# Fitting a nanobody to a bacterial recombinase domain

The surface this nanobody covers is mostly helical, with a hydrophobic patch of leucine, tyrosine and methionine bordered by acidic side chains and a lysine. It belongs to a bacterial recombinase domain-containing protein.

Target sequence: MNPNSEQKRIAFGYNRNCKNEIVIHPGQAAAVKLIFDYYLEGCSMAKIKDNLEGMRIPSPLNGEKWSKQTLANILSNPHYLGDELYPTIVSEEQYKLAQAKKREHIGRNGKTKKANSLENES

Starting nanobody: QVQLQESGGGLVQPGGSLRLSCSASGSTFPPPAMGWYRQALGKQRELVANITSKGSTLYIDSVKGRFTISRDNAKNMVYLQMNSLKPEDTAVYFCNAIDFSRGRRPREYDYWGQGTQVTVSS

The predicted pose of the binder on its target:
């Protein structure tokens, strides 16, 4: 393992203990689970972002702001399935459903834009 | 359109317990997320606890181990069991829900209750 490049890249949801083992960060892992649940229930990336910021959940950069790219990265990160080093945070079923939903969302983007512009009357 | 109604607030001595309830009416689908926020006099509203329709929970650090959020999706209810109450828990507690309009023009909505007062004093 390259210690210079790997020690600083811990996925959101995890921490290192005093033995340098990767363990679950309970607060961040709760946020990861919430992000997957919101996404699978149909919340848009914009809504997930706004909700996390309204709840004042720190982003991976310990900031008050989340980005849609950070949410997309979390939803695609296979570390949450768990492996030899990373404890499991989300189930294989949730992960697979999230990937499938991502493909479906890409196919629908063009039609959603037009519908939204027509709904801006009071 | 979802309407939220809180109940269960009141005056309690330090170390005491209260159970808050929130009913959601007007939704035929369990809201993807429900939660409790609180606002103390002179302070900004802050998250206390959140729970998704799948049962994933998130708590702020100051209430972990003392508060428990739960929900009954069949009844569209969310509960907050508050144990070991402290004077700093004094606040108006607001129920929150995220839900969606269904049909041709789906939209995401945040709903808030009117709040219930919790006062912890000797």
């Amino acid at each position: 393992m390259n210690p210079n490049s790997e020690q600083k890249r811990i996925a959101f949801g995890y921490n290192r203990n005093c033995k340098n083992e990767i363990v679950i960060h309970p607060g961040q892992a709760a946020a990861v689970k919430l992000i997957f649940d919101y996404y699978l229930e149909g919340c848009s990336m914009a809504k997930i972002k706004d909700n996390l910021e309204g709840m004042r959940i720190p982003s991976p950069l310990n900031g008050e702001k989340w980005s849609k790219q950070t949410l997309a990265n979390i939803l695609s990160n296979p570390h949450y399935l768990g492996d030899e080093l990373y404890p499991t945070i989300v189930s294989e079923e949730q992960y697979k459903l999230a990937q499938a939903k991502k493909r479906e969302h890409i196919g629908r983007n063009g039609k959603t834009k037009k519908a939204n512009s027509l709904e801006n009357e009071s | 359109q979802v309407q939220l109604q809180e109940s269960g607030g009141g005056l309690v001595q330090p170390g005491g317990s209260l159970r808050l309830s929130c009913s959601a009416s007007g939704s035929t689908f369990p809201p993807p997320a429900m939660g409790w926020y609180r606002q103390a006099l002179g302070k900004q509203r802050e998250l206390v606890a959140n729970i998704t329709s799948k049962g994933s929970t998130l708590y702020i650090d100051s209430v972990k181990g003392r508060f428990t959020i739960s929900r009954d999706n069949a009844k569209n209810m969310v509960y907050l069991q508050m144990n070991s109450l402290k004077p700093e828990d004094t606040a108006v507690y607001f129920c929150n829900a995220i839900d969606f309009s269904r049909g041709r023009r789906p939209r995401e909505y945040d709903y808030w209750g009117q709040g219930t007062q919790v006062t912890v004093s000797s």

Every structure and outcome here comes from computation, with nothing measured at the bench. Each mutant is compared with the template, the best design so far. Numbering runs sequentially along each chain, and mutations are always in the nanobody, whose binding loops are CDR1, CDR2 and CDR3.

## CDR1 and the middle of CDR3

F29→D, in CDR1, makes predicted binding much stronger and joins the template. Neither side chain keeps contact with the target, so the benefit is probably indirect. The nanobody shifts: its F100 gains packing against target Y38 and a backbone hydrogen bond to target K47, its P106 meets target D50, and its L58 leaves target L34.

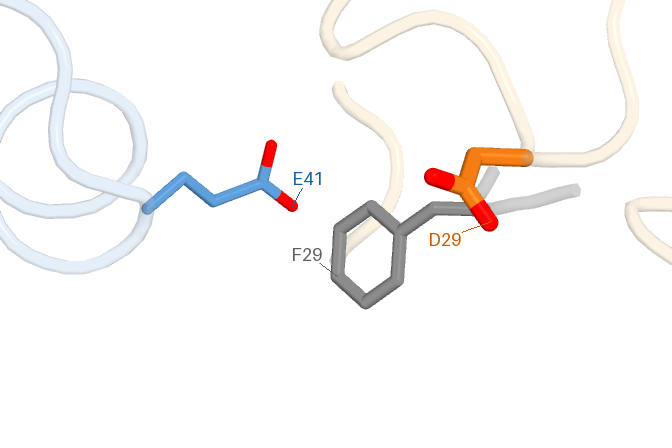
F29→D with target E41, showing the old side chain in gray, the new in orange and the target in blue. Here and below, any dashes link polar atoms that lie close in one sampled model; a bond that most other predictions lack is treated as absent in the text.

G103→L, in CDR3, comes out far behind in the prediction. The glycine's backbone hydrogen-bonds to target K47, whereas the mutant cannot be placed reliably. Glycine may permit a bend in the loop that leucine resists.

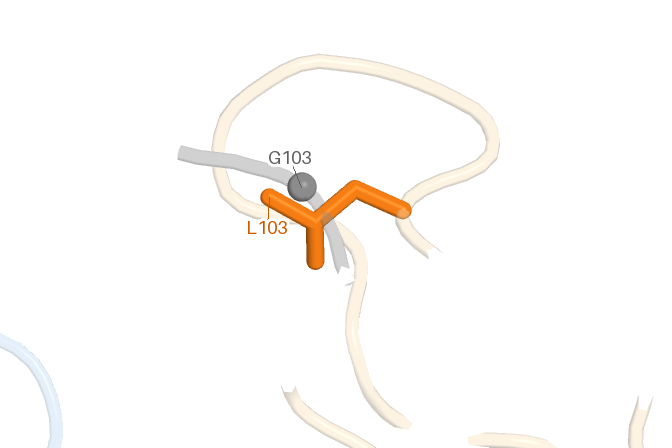
G103→L laid onto the template's pose, with no target residue close enough to draw.

With P32→K in CDR1, the nanobody is much less likely to bind, by the model. Proline only grazes target Y38 and E41, yet lysine leaves the binding mode uncertain despite the nearby negative charge. Proline's rigidity may be what matters.

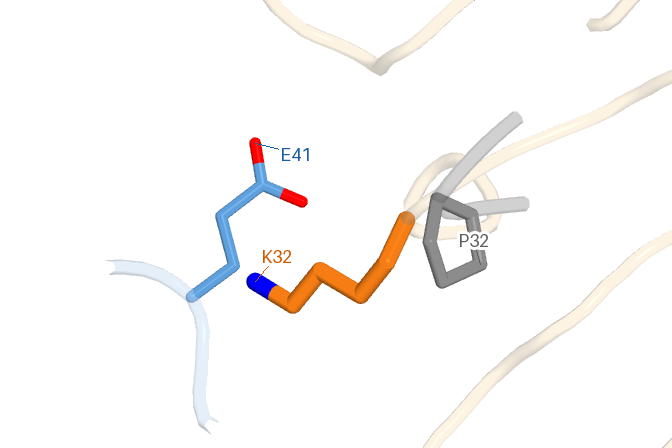
P32→K beside target E41.

Next door, A33→I has a strongly negative predicted effect. Alanine rests against target Y38, and with isoleucine no clear arrangement emerges. A space that suits a methyl group is probably too tight for a branched side chain.

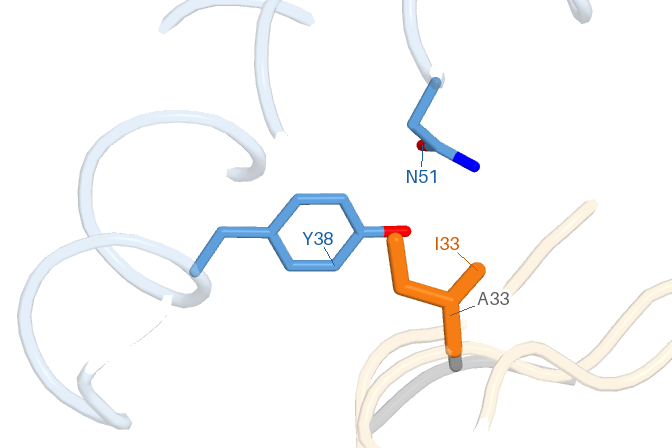
A33→I on the template's pose, with target Y38 and N51.

## CDR2 and the base of CDR3

Predicted binding is much weaker with N50→Q in CDR2. Asparagine lies against target M55, while glutamine hydrogen-bonds to the backbone of target P26 in a different docking arrangement. The extra methylene may not fit the original site.

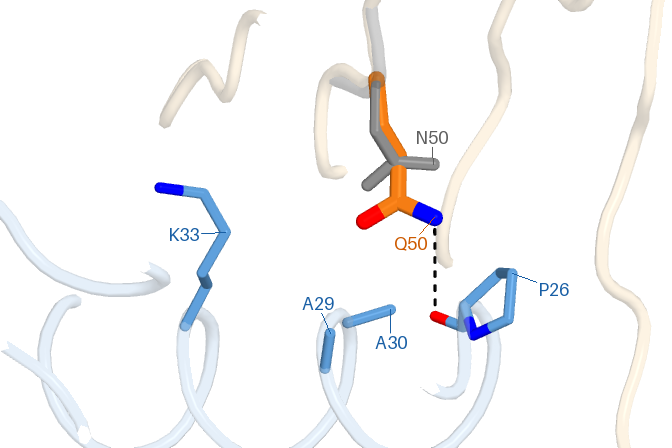
N50→Q with target P26, A29, A30 and K33, the template laid onto the new pose.

T52→N, also in CDR2, falls far behind in the prediction. Threonine nestles among target L34, D37 and Y38 and hydrogen-bonds to D37; the mutant has no dependable placement. Asparagine is polar too, but probably cannot reproduce the compact pairing of methyl and hydroxyl.

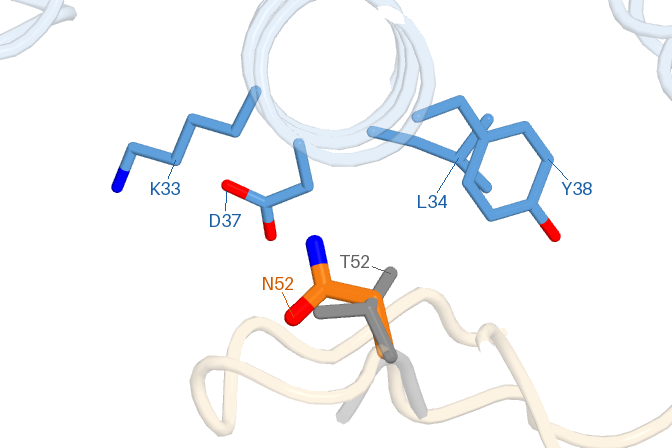
T52→N on the template's pose, with target L34, D37 and Y38.

I98→M, in CDR3, leaves predicted binding about the same, so the template stands. Methionine presses against target N51, which isoleucine only brushes, and a shift lets nanobody N50 hydrogen-bond to target Y38. However, nanobody F100 loses its Y38 packing and its backbone bond to target K47, and nanobody P106 leaves target D50. These changes appear to cancel.

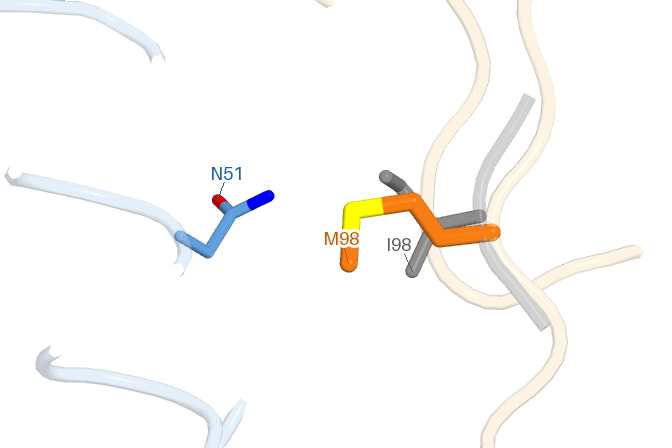
I98→M beside target N51.

## Around target D37 and E41

T52→G makes the nanobody far less likely to bind, by the model. Removing the side chain removes its packing and its hydrogen bond to target D37, and no convincing complex forms. Taken with the asparagine result, this suggests threonine supplies a specific fit.

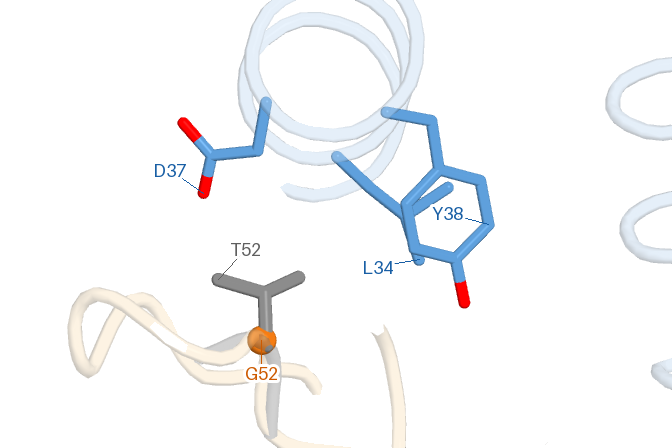
T52→G on the template's pose, with target L34, D37 and Y38.

The predicted effect of S56→Y, in CDR2, is sharply negative. Serine also hydrogen-bonds to target D37, and with tyrosine the docking becomes uncertain. Tyrosine keeps a hydroxyl, but its ring probably holds that group too far out.

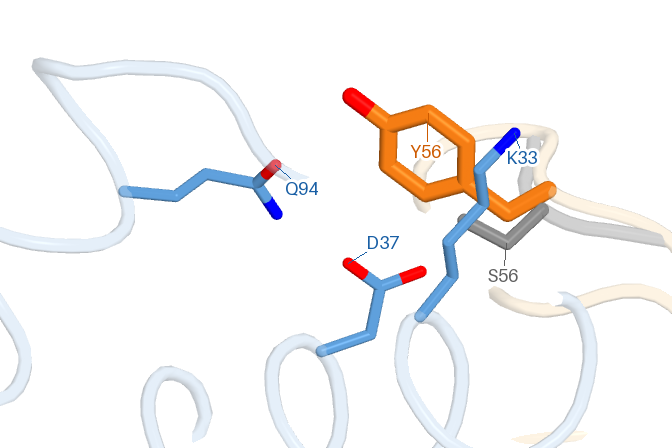
S56→Y on the template's pose, with target K33, D37 and Q94.

P32→Y gives much weaker predicted binding. Proline's light touch on target Y38 and E41 gives way to an unresolved interface. An aromatic ring fares as poorly as lysine, consistent with a need for either proline's backbone shape or its small size.

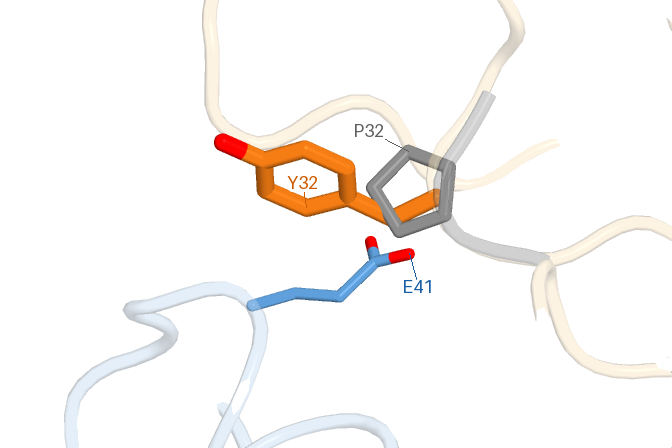
P32→Y on the template's pose, with target E41.

## The outer stretch of CDR3

R104→P puts the mutant far behind in the prediction. Neither residue holds on to the target, but the nanobody moves. Its N50 trades target M55 for a hydrogen bond to Y38, and its L58 gains target L34 and M55. Meanwhile, its Q44 loses a hydrogen bond to target R56 and its F100 leaves Y38. These exchanges do not clearly explain the drop; proline may distort the loop.

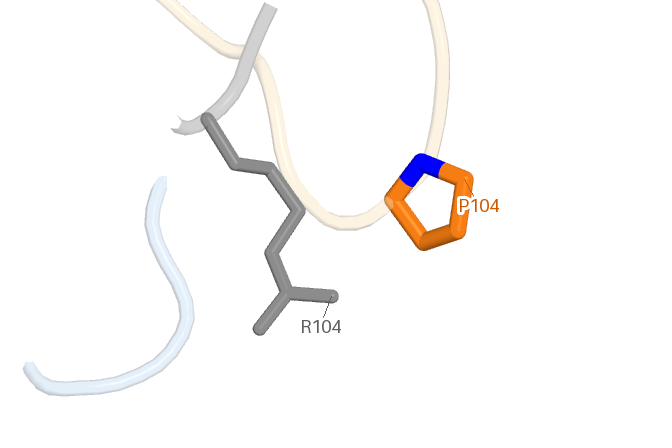
R104→P with the template laid onto the new pose and no target residue close enough to draw.

## Facing target Y38

A33→S comes out ahead in the prediction and joins D29 in the template. Serine keeps alanine's packing against target Y38 and adds a hydrogen bond to it, plausibly because a hydroxyl is small enough to fit. The nanobody also shifts: its N50 bonds to Y38, its P32 reaches target C43 and its I98 meets target K47, while its F100 releases Y38 and K47.

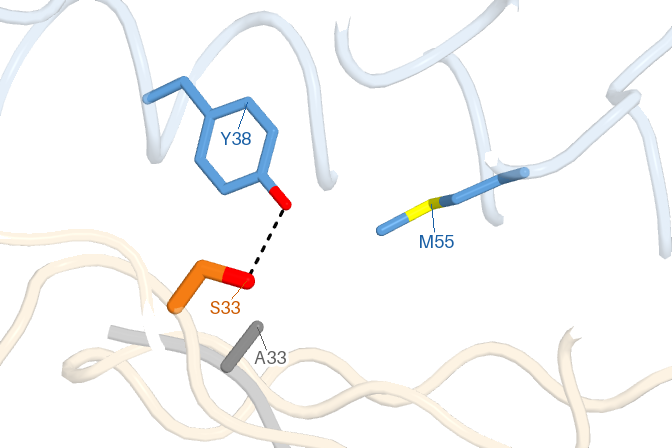
A33→S with target Y38 and M55.

On this template, N50→A makes predicted binding much weaker. Asparagine now hydrogen-bonds to target Y38 as well as touching M55. Alanine cannot make that bond, and its complex is poorly defined. With glutamine also unfavorable, both length and polarity seem to matter.

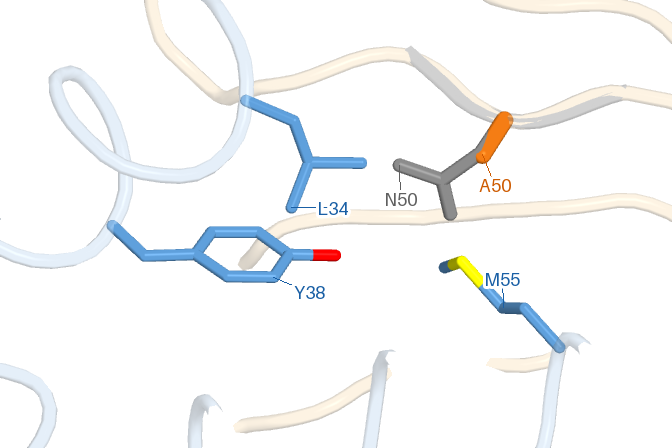
N50→A on the template's pose, with target L34, Y38 and M55.

## The charged border

K54→D, in CDR2, is far less likely to bind, by the model. Lysine lies along target D37 and forms a salt bridge with target E41, but the mutant finds no settled position. Aspartate is probably repelled by these acidic neighbors.

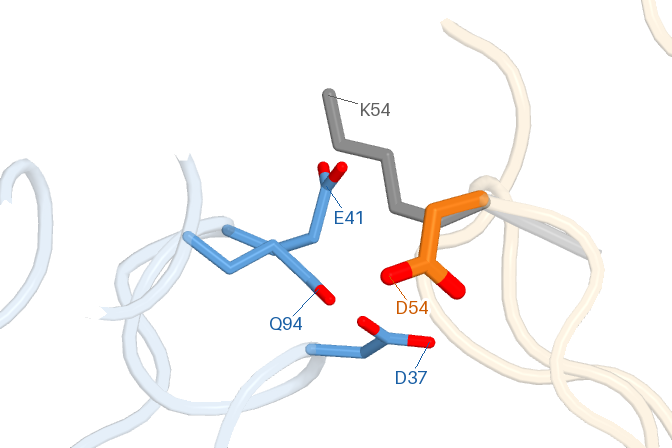
K54→D on the template's pose, with target D37, E41 and Q94.

D110→Y, in CDR3, is roughly neutral in the prediction and is not kept. A salt bridge with target K47 is exchanged for a hydrogen bond to target N51. Nanobody F100 regains target Y38 and K47, while nanobody P32 loses target C43 and nanobody I98 loses K47 and N51. The salt bridge seems replaceable when other contacts compensate.

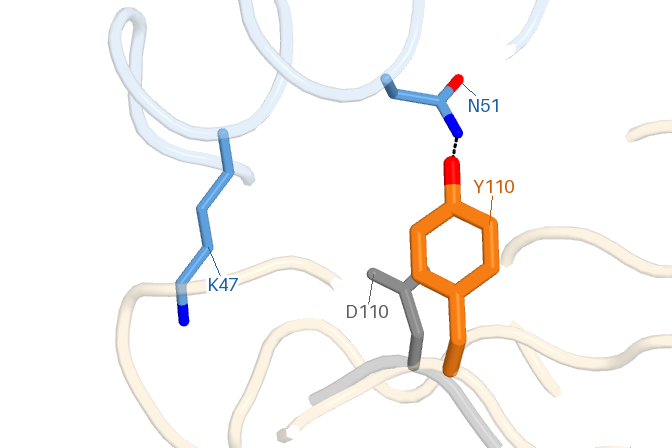
D110→Y with target K47 and N51.

## Along the helix bearing target L34 and Y38

Predicted binding is stronger with L58→Y, in CDR2, and the template takes on this mutation. Leucine touches target A30 and I57; tyrosine keeps both and also reaches target A31 and L34. The broader ring likely covers this hydrophobic surface more fully.

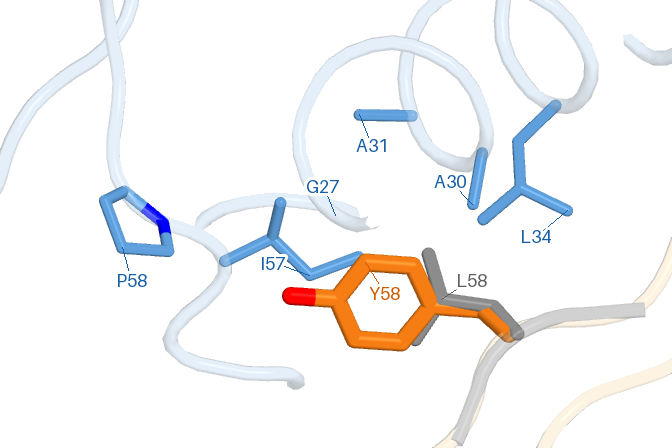
L58→Y with target residues including A30, A31, L34 and I57.

S33→I has a large negative predicted effect. Serine's hydrogen bond to target Y38 is gone, and the nanobody can no longer be positioned with confidence. Isoleucine also fares badly against alanine, which lacks that bond, so crowding is the likelier cause.

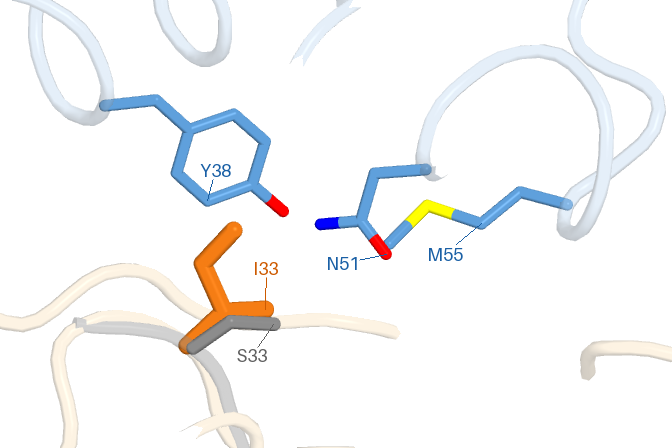
S33→I on the template's pose, with target Y38, N51 and M55.

T52→E lands far behind the template in the prediction. Threonine's fit against target L34, D37 and Y38 is replaced by no trustworthy interface. Glutamate may be repelled by D37, but neutral asparagine and glycine suffer too, so losing threonine's shape and hydroxyl could be enough.

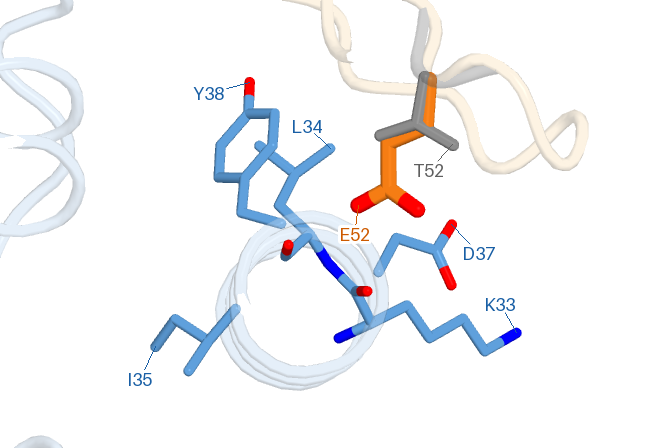
T52→E on the template's pose, with target L34, D37 and Y38.

## The whole interface

The best design carries F29→D, A33→S and L58→Y. Its interface is modelled with confidence, and its predicted binding is much stronger than the starting nanobody's.

Final sequence: QVQLQESGGGLVQPGGSLRLSCSASGSTDPPPSMGWYRQALGKQRELVANITSKGSTYYIDSVKGRFTISRDNAKNMVYLQMNSLKPEDTAVYFCNAIDFSRGRRPREYDYWGQGTQVTVSS

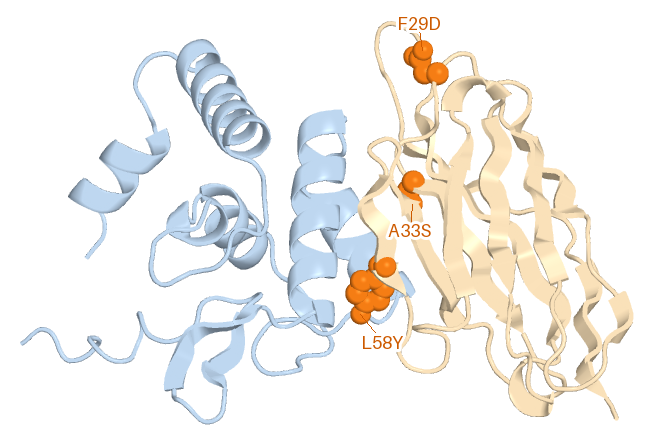
The final complex, with the target pale blue, the nanobody pale orange and its D29, S33 and Y58 side chains as orange spheres.

The predictions favor compact hydrogen-bonding side chains against the target's D37, Y38 and E41. On the nanobody, that means S33 and N50 facing Y38, T52 and S56 facing D37, and S53 with a positively charged K54 facing E41. Extra bulk pays off at nanobody position 58, where tyrosine spreads over a hydrophobic patch.

CDR3 covers the target from G42 to N51 through I98, F100, E108 and D110, with methionine tolerated at 98 and tyrosine at 110. Residues with little side-chain contact matter as well, perhaps through loop shape: the predictions prefer nanobody D29, P32 and G103, and disfavor proline at 104. They also argue against large side chains at nanobody positions 32, 33 and 56, against replacing N50 or T52, and against placing a negative charge at 52 or 54, next to the target's acidic residues.